User: The target is a PITH domain-containing protein from Agaricomycetes, with this sequence: MSCRDEHDHDRHGEGHSHGHGHGDGDHDHDHDHGISDVQPNSLFSKIDLPNVSVLNSDHPAQNAIKPWSSRLDENTYIESDADDQLIIRIPFTGSVKIRSILIKSGPEAHTPSKISAFVNLDILDFDDAESKQPAQEFDIVQSREVGEYAVNSKFSRAQTLTLFIPSAQGADTARIYFIGILGEFTQLTEQPLISIYEANANPADHEKIKGTGGPSFDFSY

The starting design is a 66-residue minibinder: SEEIEREIRELERQIAELKEELKRVGEEIAREESPEEKKAKKKEVRKLYIKIYLLEYIIHQLEAQL

In silico complex, binder last:
Amino acid sequence: MSCRDEHDHDRHGEGHSHGHGHGDGDHDHDHDHGISDVQPNSLFSKIDLPNVSVLNSDHPAQNAIKPWSSRLDENTYIESDADDQLIIRIPFTGSVKIRSILIKSGPEAHTPSKISAFVNLDILDFDDAESKQPAQEFDIVQSREVGEYAVNSKFSRAQTLTLFIPSAQGADTARIYFIGILGEFTQLTEQPLISIYEANANPADHEKIKGTGGPSFDFSY
Amino acid sequence: SEEIEREIRELERQIAELKEELKRVGEEIAREESPEEKKAKKKEVRKLYIKIYLLEYIIHQLEAQL
């Protein structure tokens, strides 16, 4: 029986409300005053959110991968299913420089013991996650606050971040309320000599490389 | 493209079967008395999650072709 099927459809922060419609009467849906401070270094808008995933959980990864303003919300979370291990994959929509990873977890013994972070590697097997060398590991401290873990230089050109939790701190499951990424967006640089530039292509070769642009789901029905 | 959509629906069916198997194995874990068998079934649950992920990945690639 799955006893952790609590996922509130909590979409409070998902709207990316930089569109602040006028009338501005509202902004208070952000769980509160303190939550609404702006974090200009958040990379949340650069996460390929439809494609985040978590292994060994029946909760969607988006329950923890959510906007800075929702970082203190404990109504949505991910929790491991069969045991206390998790693998979380976070693809970005381009290349980023990660400066730190934010984690809120717990309570108490449900806190991960550590997190192993892998950059630009697809770790699809828990045994591989245990044996492969991570870019960095972080010992996680039990806390009700959001912890910040600075990363090393191996995270300067990340297109995918994978987090492996090998165990909780004593509980049967690990639980994570919030995962945030701080850093800077760095566009992919095309350094190929010229593989695509032989013609005197426009300086905006990106258009050609981007394909047609436009949402592909409109085209064929 | 109708072929691709058919493949996607077949993969979605396979995912639904795997999710039903997750439920069955979870119930077996709850009733299992042997610690060794319980551990083996927990490993089976982790493998089922990986299979579901791989099928979803393939669906995503097929959708990009539509």

How does it sit on the target?

Model: Every structure and effect here is predicted, and none comes from measurement. The binder docks through its second helix. Its K42 and V45 rest against target A82, while R46 lies against target N56 and F126 and forms a salt bridge with D83. Binder Y49 touches target N56, S57 and D81, hydrogen bonding to D81 and the backbone of D58. Further along, binder I50 meets target L124, and binder Y53 covers target S53, L55 and L124 and hydrogen bonds to R89.

User: Could the binder mutations V45D and L54I boost affinity for the target?

Model: No, they are predicted to reduce it. V45 touches target A82, L54 has no steady partner, and the mutant cannot be placed reliably. A charge may suit that small nonpolar contact poorly, though the two mutations are not separated.

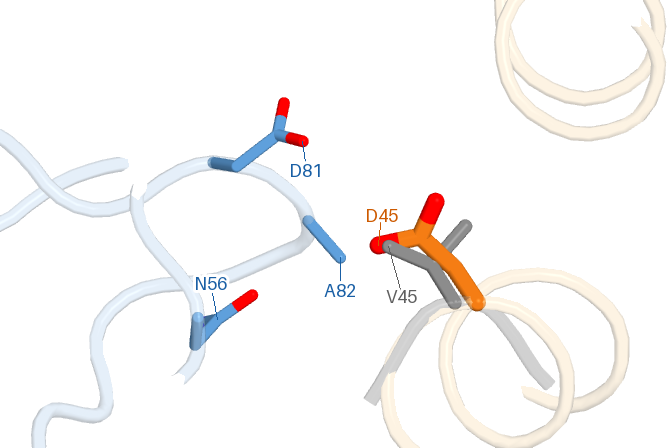
V45D overlaid on the earlier pose, with the old side chain gray, the new one orange and target N56, D81 and A82 blue. Each close-up shows one of several predicted models, with close polar atoms joined by dashes; some don't hold up in repeat predictions, and the text doesn't count them.

User: How does Y53F alter the interaction?

Model: The predicted interaction is diminished. Phenylalanine keeps the ring but lacks the hydroxyl that bonds to target R89. That loss is a plausible cause, although there is no dependable pose to confirm it.

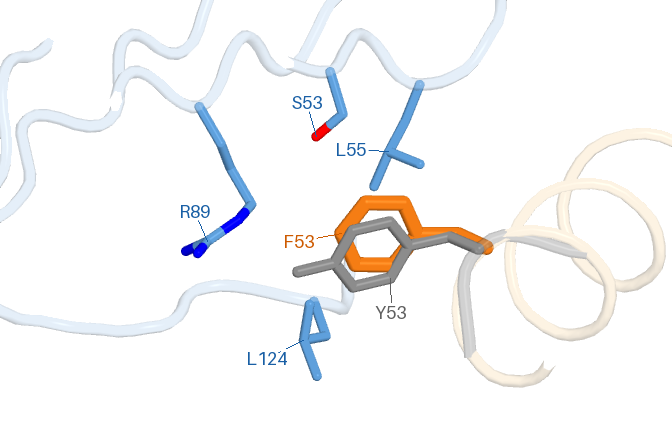
Y53F overlaid on the earlier pose, with target S53, L55, R89 and L124.

User: Should V45A with R46Q be avoided?

Model: Yes, modelled binding drops. The mutant's placement is uncertain, but alanine offers target A82 less surface, and neutral glutamine cannot keep the salt bridge to target D83. Either could matter.

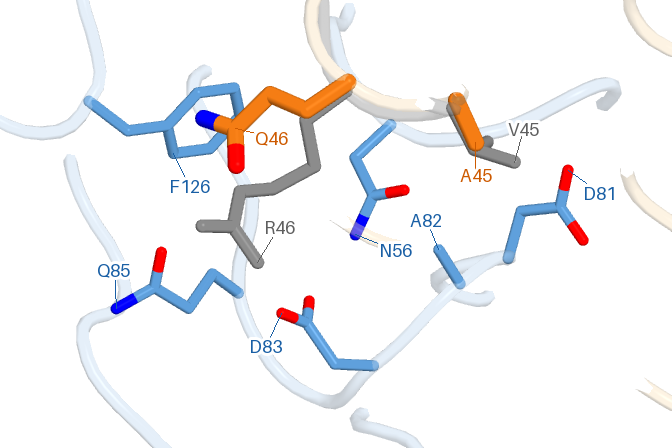
R46Q and V45A overlaid on the earlier pose, with target N56, A82, D83 and F126.

User: Tell me if R46V, Y49L and L66A together compromise binding.

Model: Yes, predicted binding is compromised, so the start remains the best design so far. No convincing pose emerges. Valine and leucine cannot reproduce the polar links to target D83, D81 and D58, which probably matters more than changing L66, a loop residue with no steady target contact.

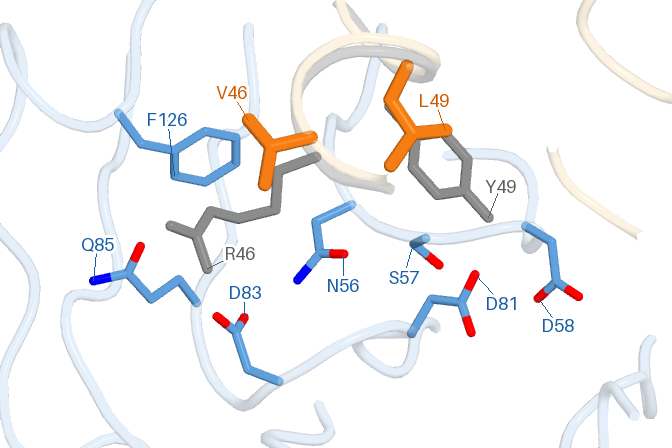
Y49L and R46V overlaid on the earlier pose, with target N56, D58, D81 and D83.

User: After G26K, does binding go down?

Model: No, it is predicted to rise sharply, making this the best design so far. Glycine at this spot on the first helix has no steady partner, whereas lysine reaches target D81 and forms a salt bridge. A long, positive side chain appears well suited to that acidic loop. The pose also shifts, bringing binder Y57 against target Y197.

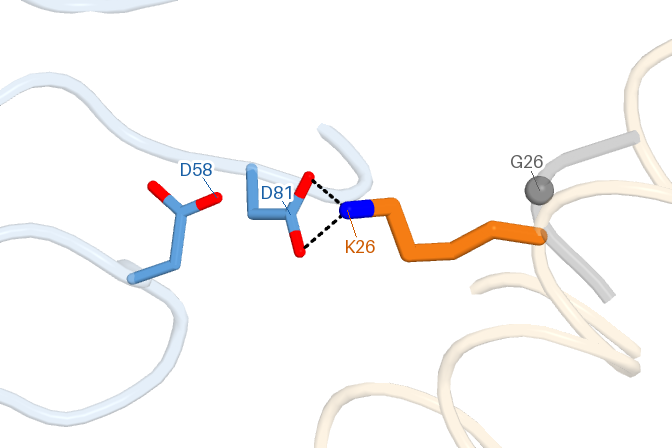
G26K with target D58 and D81.

User: Could R46K with Y49F boost affinity?

Model: Yes, predicted binding improves, and both mutations carry forward. K46 keeps arginine's contacts, adds packing against target D83 and hydrogen bonds to target Q85. F49 gives up both of tyrosine's hydrogen bonds but lies against target N56, S57, D58 and D81. As the binder shifts, K26 gains a salt bridge to target D58, I50 reaches target L55, and Y57 leaves target Y197. Lysine's extra contacts may explain the gain, but neither mutation is seen alone.

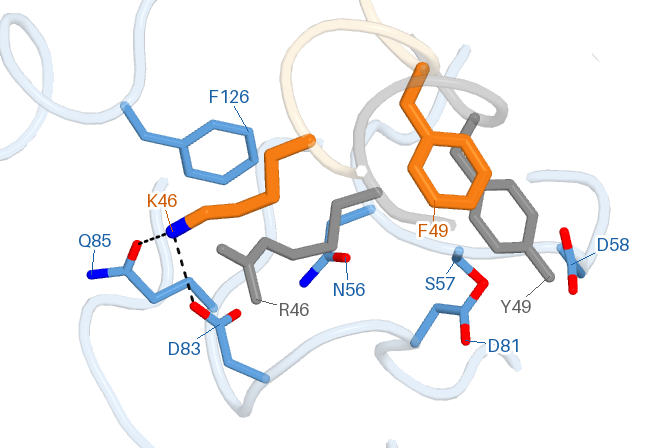
Y49F and R46K with target N56, D58, D81, D83 and Q85.

User: State how V45A with Y53K alters the interaction.

Model: The computed interaction is greatly diminished. In a shifted pose, A45 only grazes target A82. K53 keeps target L55 but loses S53, L124 and the bond to R89, while binder I50 picks up target D125. Lysine is probably a poor substitute for a ring on this partly nonpolar patch beside an arginine, though alanine may share the blame.

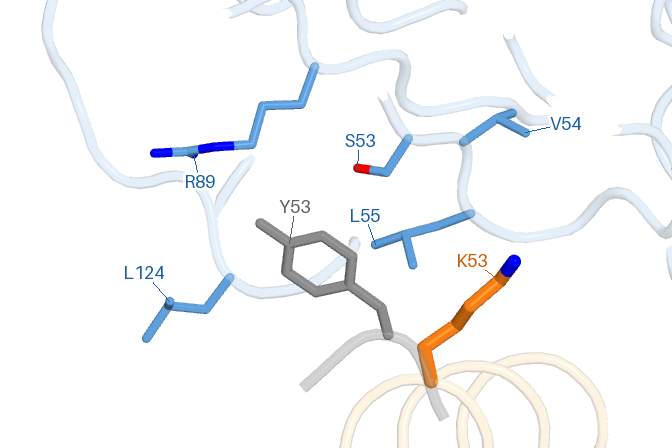
Y53K with target S53, L55, R89 and L124.

User: Should K43R be avoided?

Model: Not necessarily; it is predicted to be about neutral, and the best design so far keeps K43. The lysine forms a salt bridge with target D127, whereas arginine finds no lasting partner as the pose shifts. That bridge therefore seems dispensable.

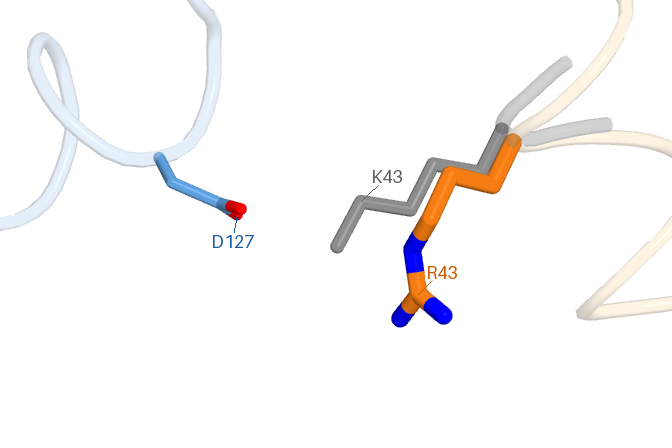
K43R with target D127.

User: Tell me if K46W with F49K compromises binding.

Model: Yes, severely, according to the prediction. The mutant has no trustworthy pose. Bulky, neutral tryptophan cannot replace the salt bridge to target D83, and lysine removes the ring lying across target N56, S57, D58 and D81. Both losses may contribute.

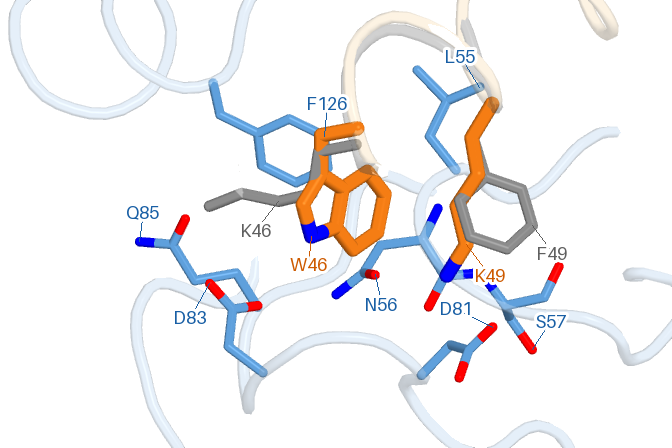
K46W and F49K overlaid on the earlier pose, with target N56, D81, D83 and F126.

User: After K26R and K46I, does binding go down?

Model: Yes, it is expected to fall steeply. Arginine could in principle keep K26's bridges to target D58 and D81, but isoleucine cannot make K46's polar links to target D83 and Q85. That casts suspicion on K46I, although without a reliable pose or a single mutant, K26R is not cleared.

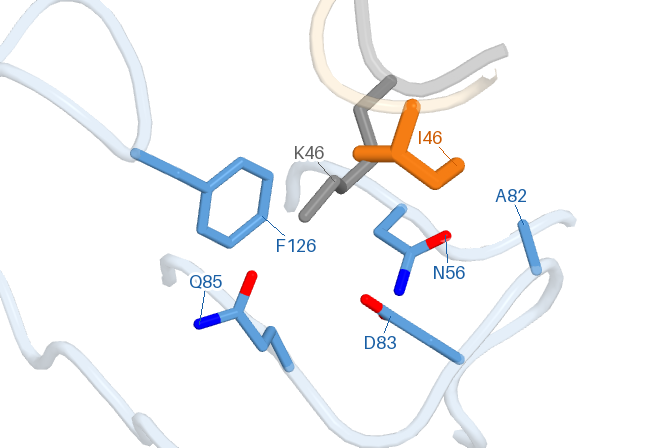
K46I with target N56, D83, Q85 and F126.

User: Could K26L with L54S boost affinity?

Model: No, predicted binding is much weaker. Leucine has no charge to pair with target D58 and D81. Binder L54 only brushes target L124, but serine might make the helix less stable. The mutant's position is unresolved, so both explanations are tentative.

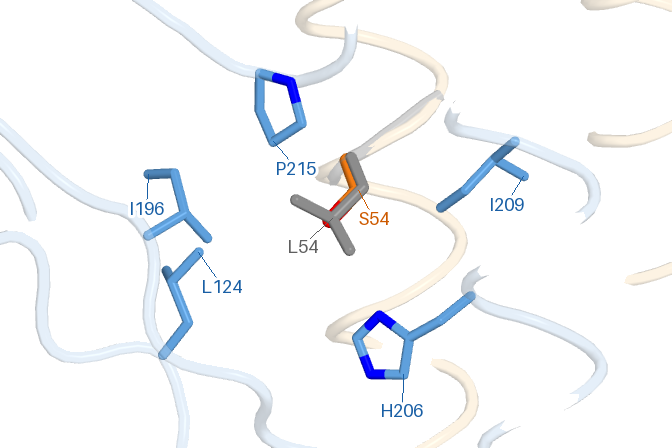
L54S overlaid on the earlier pose, with target L124, I196 and I209.

User: How do F49Y, I50F and Y57S together alter the interaction?

Model: The modelled interaction is enhanced, and this mutant becomes the best design so far. Y49 regains its hydrogen bonds to target D81 and the D58 backbone. F50 rests on target L124, where isoleucine touches both L124 and L55. Binder Y57, by now against target F217, gives way to a serine with no steady contact, and the pose shifts so that binder Y53 leaves target L124. The restored bonds may outweigh the lost packing, but the credit belongs to the three mutations jointly.

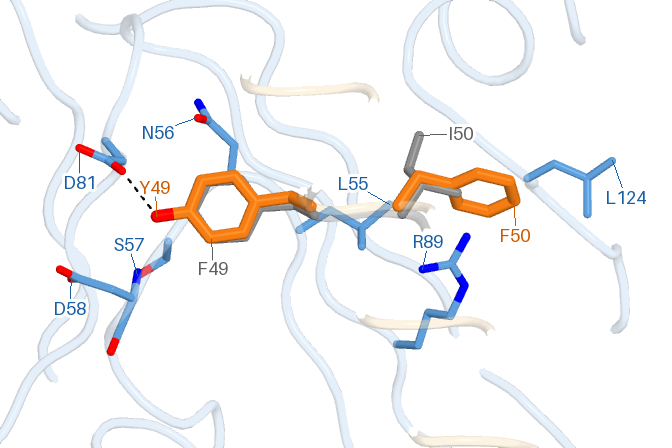
F49Y and I50F with target L55, D58, D81 and L124.

User: Should L22A with V45R be avoided?

Model: Yes, predicted binding drops heavily. No clear pose remains. Binder L22 only skims target D81, so the likelier problem is a long, charged arginine replacing compact valine against target A82. Alanine might also loosen the binder's own packing.

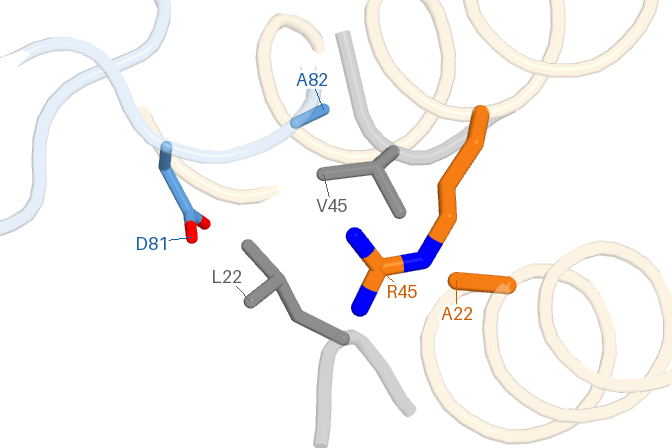
V45R and L22A with target D81 and A82.

User: Tell me if K43R, Y49K and F50M compromise binding.

Model: Yes, computed binding suffers badly. K49 forms salt bridges with target D58 and D81, but loses tyrosine's hydrogen bonds and its contact with target S57. M50 touches target L55 instead of L124, and R43 loses a faint contact with target D127. Binder K26 also stops packing against target D81, and binder H60 loses a hydrogen bond to target N51. The new charge pairs apparently cannot make up for the two missing rings.

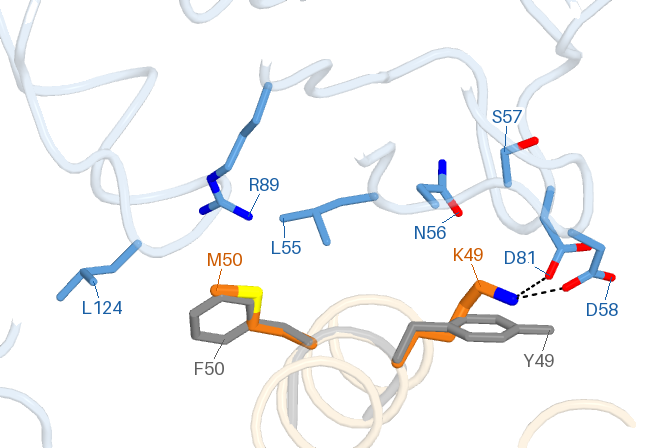
Y49K and F50M, with the old binder overlaid on the new pose, beside target L55, D58, D81 and L124.

User: After Y49N alone, does binding go down?

Model: Yes, it is predicted to go down a long way. Asparagine holds none of tyrosine's contacts with target N56, S57, D58 and D81. Again, K26 loses its packing on target D81 and H60 its bond to target N51. A short polar side chain seems unable to span the surface the ring covers.

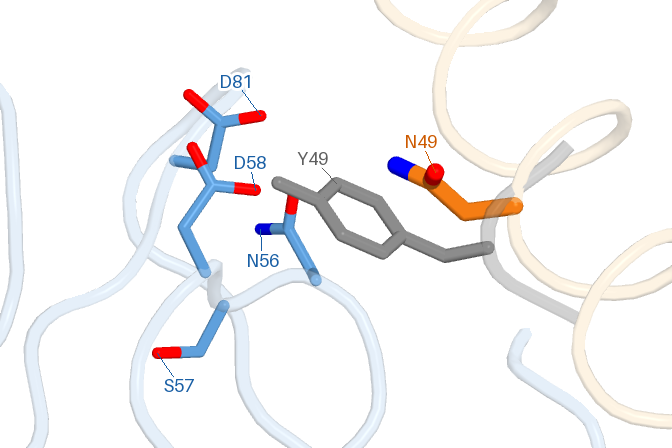
Y49N with target N56, S57, D58 and D81.

User: Could F50Y with H60Y boost affinity?

Model: No, predicted binding stays about level, so neither is kept. In a shifted pose, Y50 still touches target L124, adding a hydrogen bond to its backbone and contact with D125. Y60 keeps the bond to target N51 and also leans against it. The contacts do not explain why these additions bring no gain.

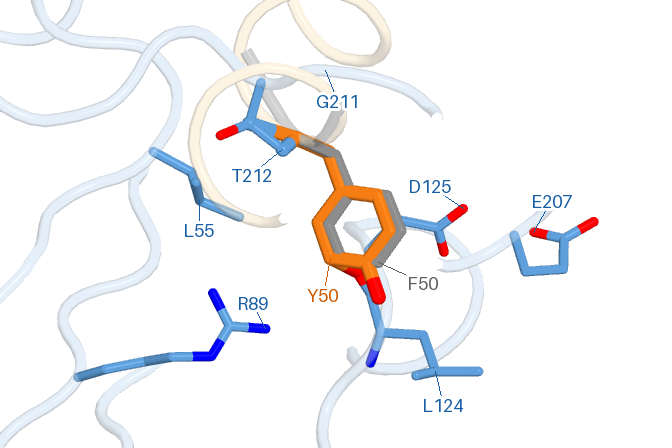
F50Y, with the old binder overlaid on the new pose, beside target L55, L124 and D125.

User: Which design is best overall, and what does this target want from a binder?

Model: The best carries G26K, R46K, I50F and Y57S, and is predicted to bind far better than the start, in a confidently modelled pose: SEEIEREIRELERQIAELKEELKRVKEEIAREESPEEKKAKKKEVKKLYFKIYLLESIIHQLEAQL

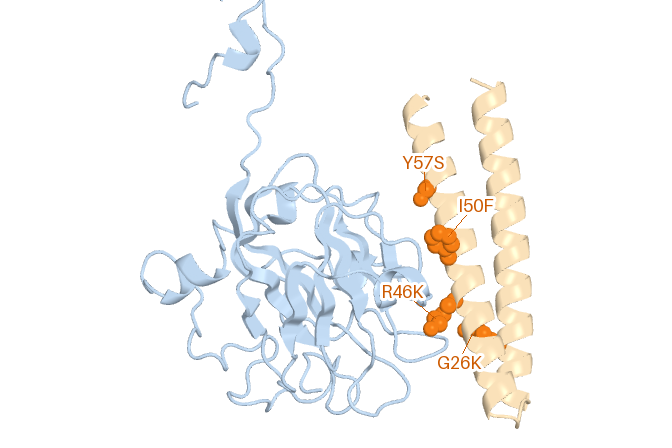
The final complex, with the target pale blue, the binder pale orange and side chains that differ from the start as orange spheres.

The predictions favor lysines facing the target's acidic loop: binder K26 pairs with target D81, and binder K46 links to target D83 and Q85 while lying against N56 and F126. Only K26 shows its benefit in isolation.

They also favor aromatic rings along the second helix. Binder position 49 takes tyrosine or phenylalanine across target N56, S57 and D81, and position 53 prefers tyrosine against target S53, L55 and R89. Position 50 accepts either ring beside target L124. Compact, nonpolar V45 joins K42 against target A82, and H60 bonds to target N51.

The predictions argue against removing the ring at binder position 49 or the hydroxyl at 53. On the evidence of combined mutations, they also discourage neutral residues at 46, leucine at 26, and smaller or charged residues at 45. An added salt bridge or hydrogen bond does not by itself ensure better predicted binding.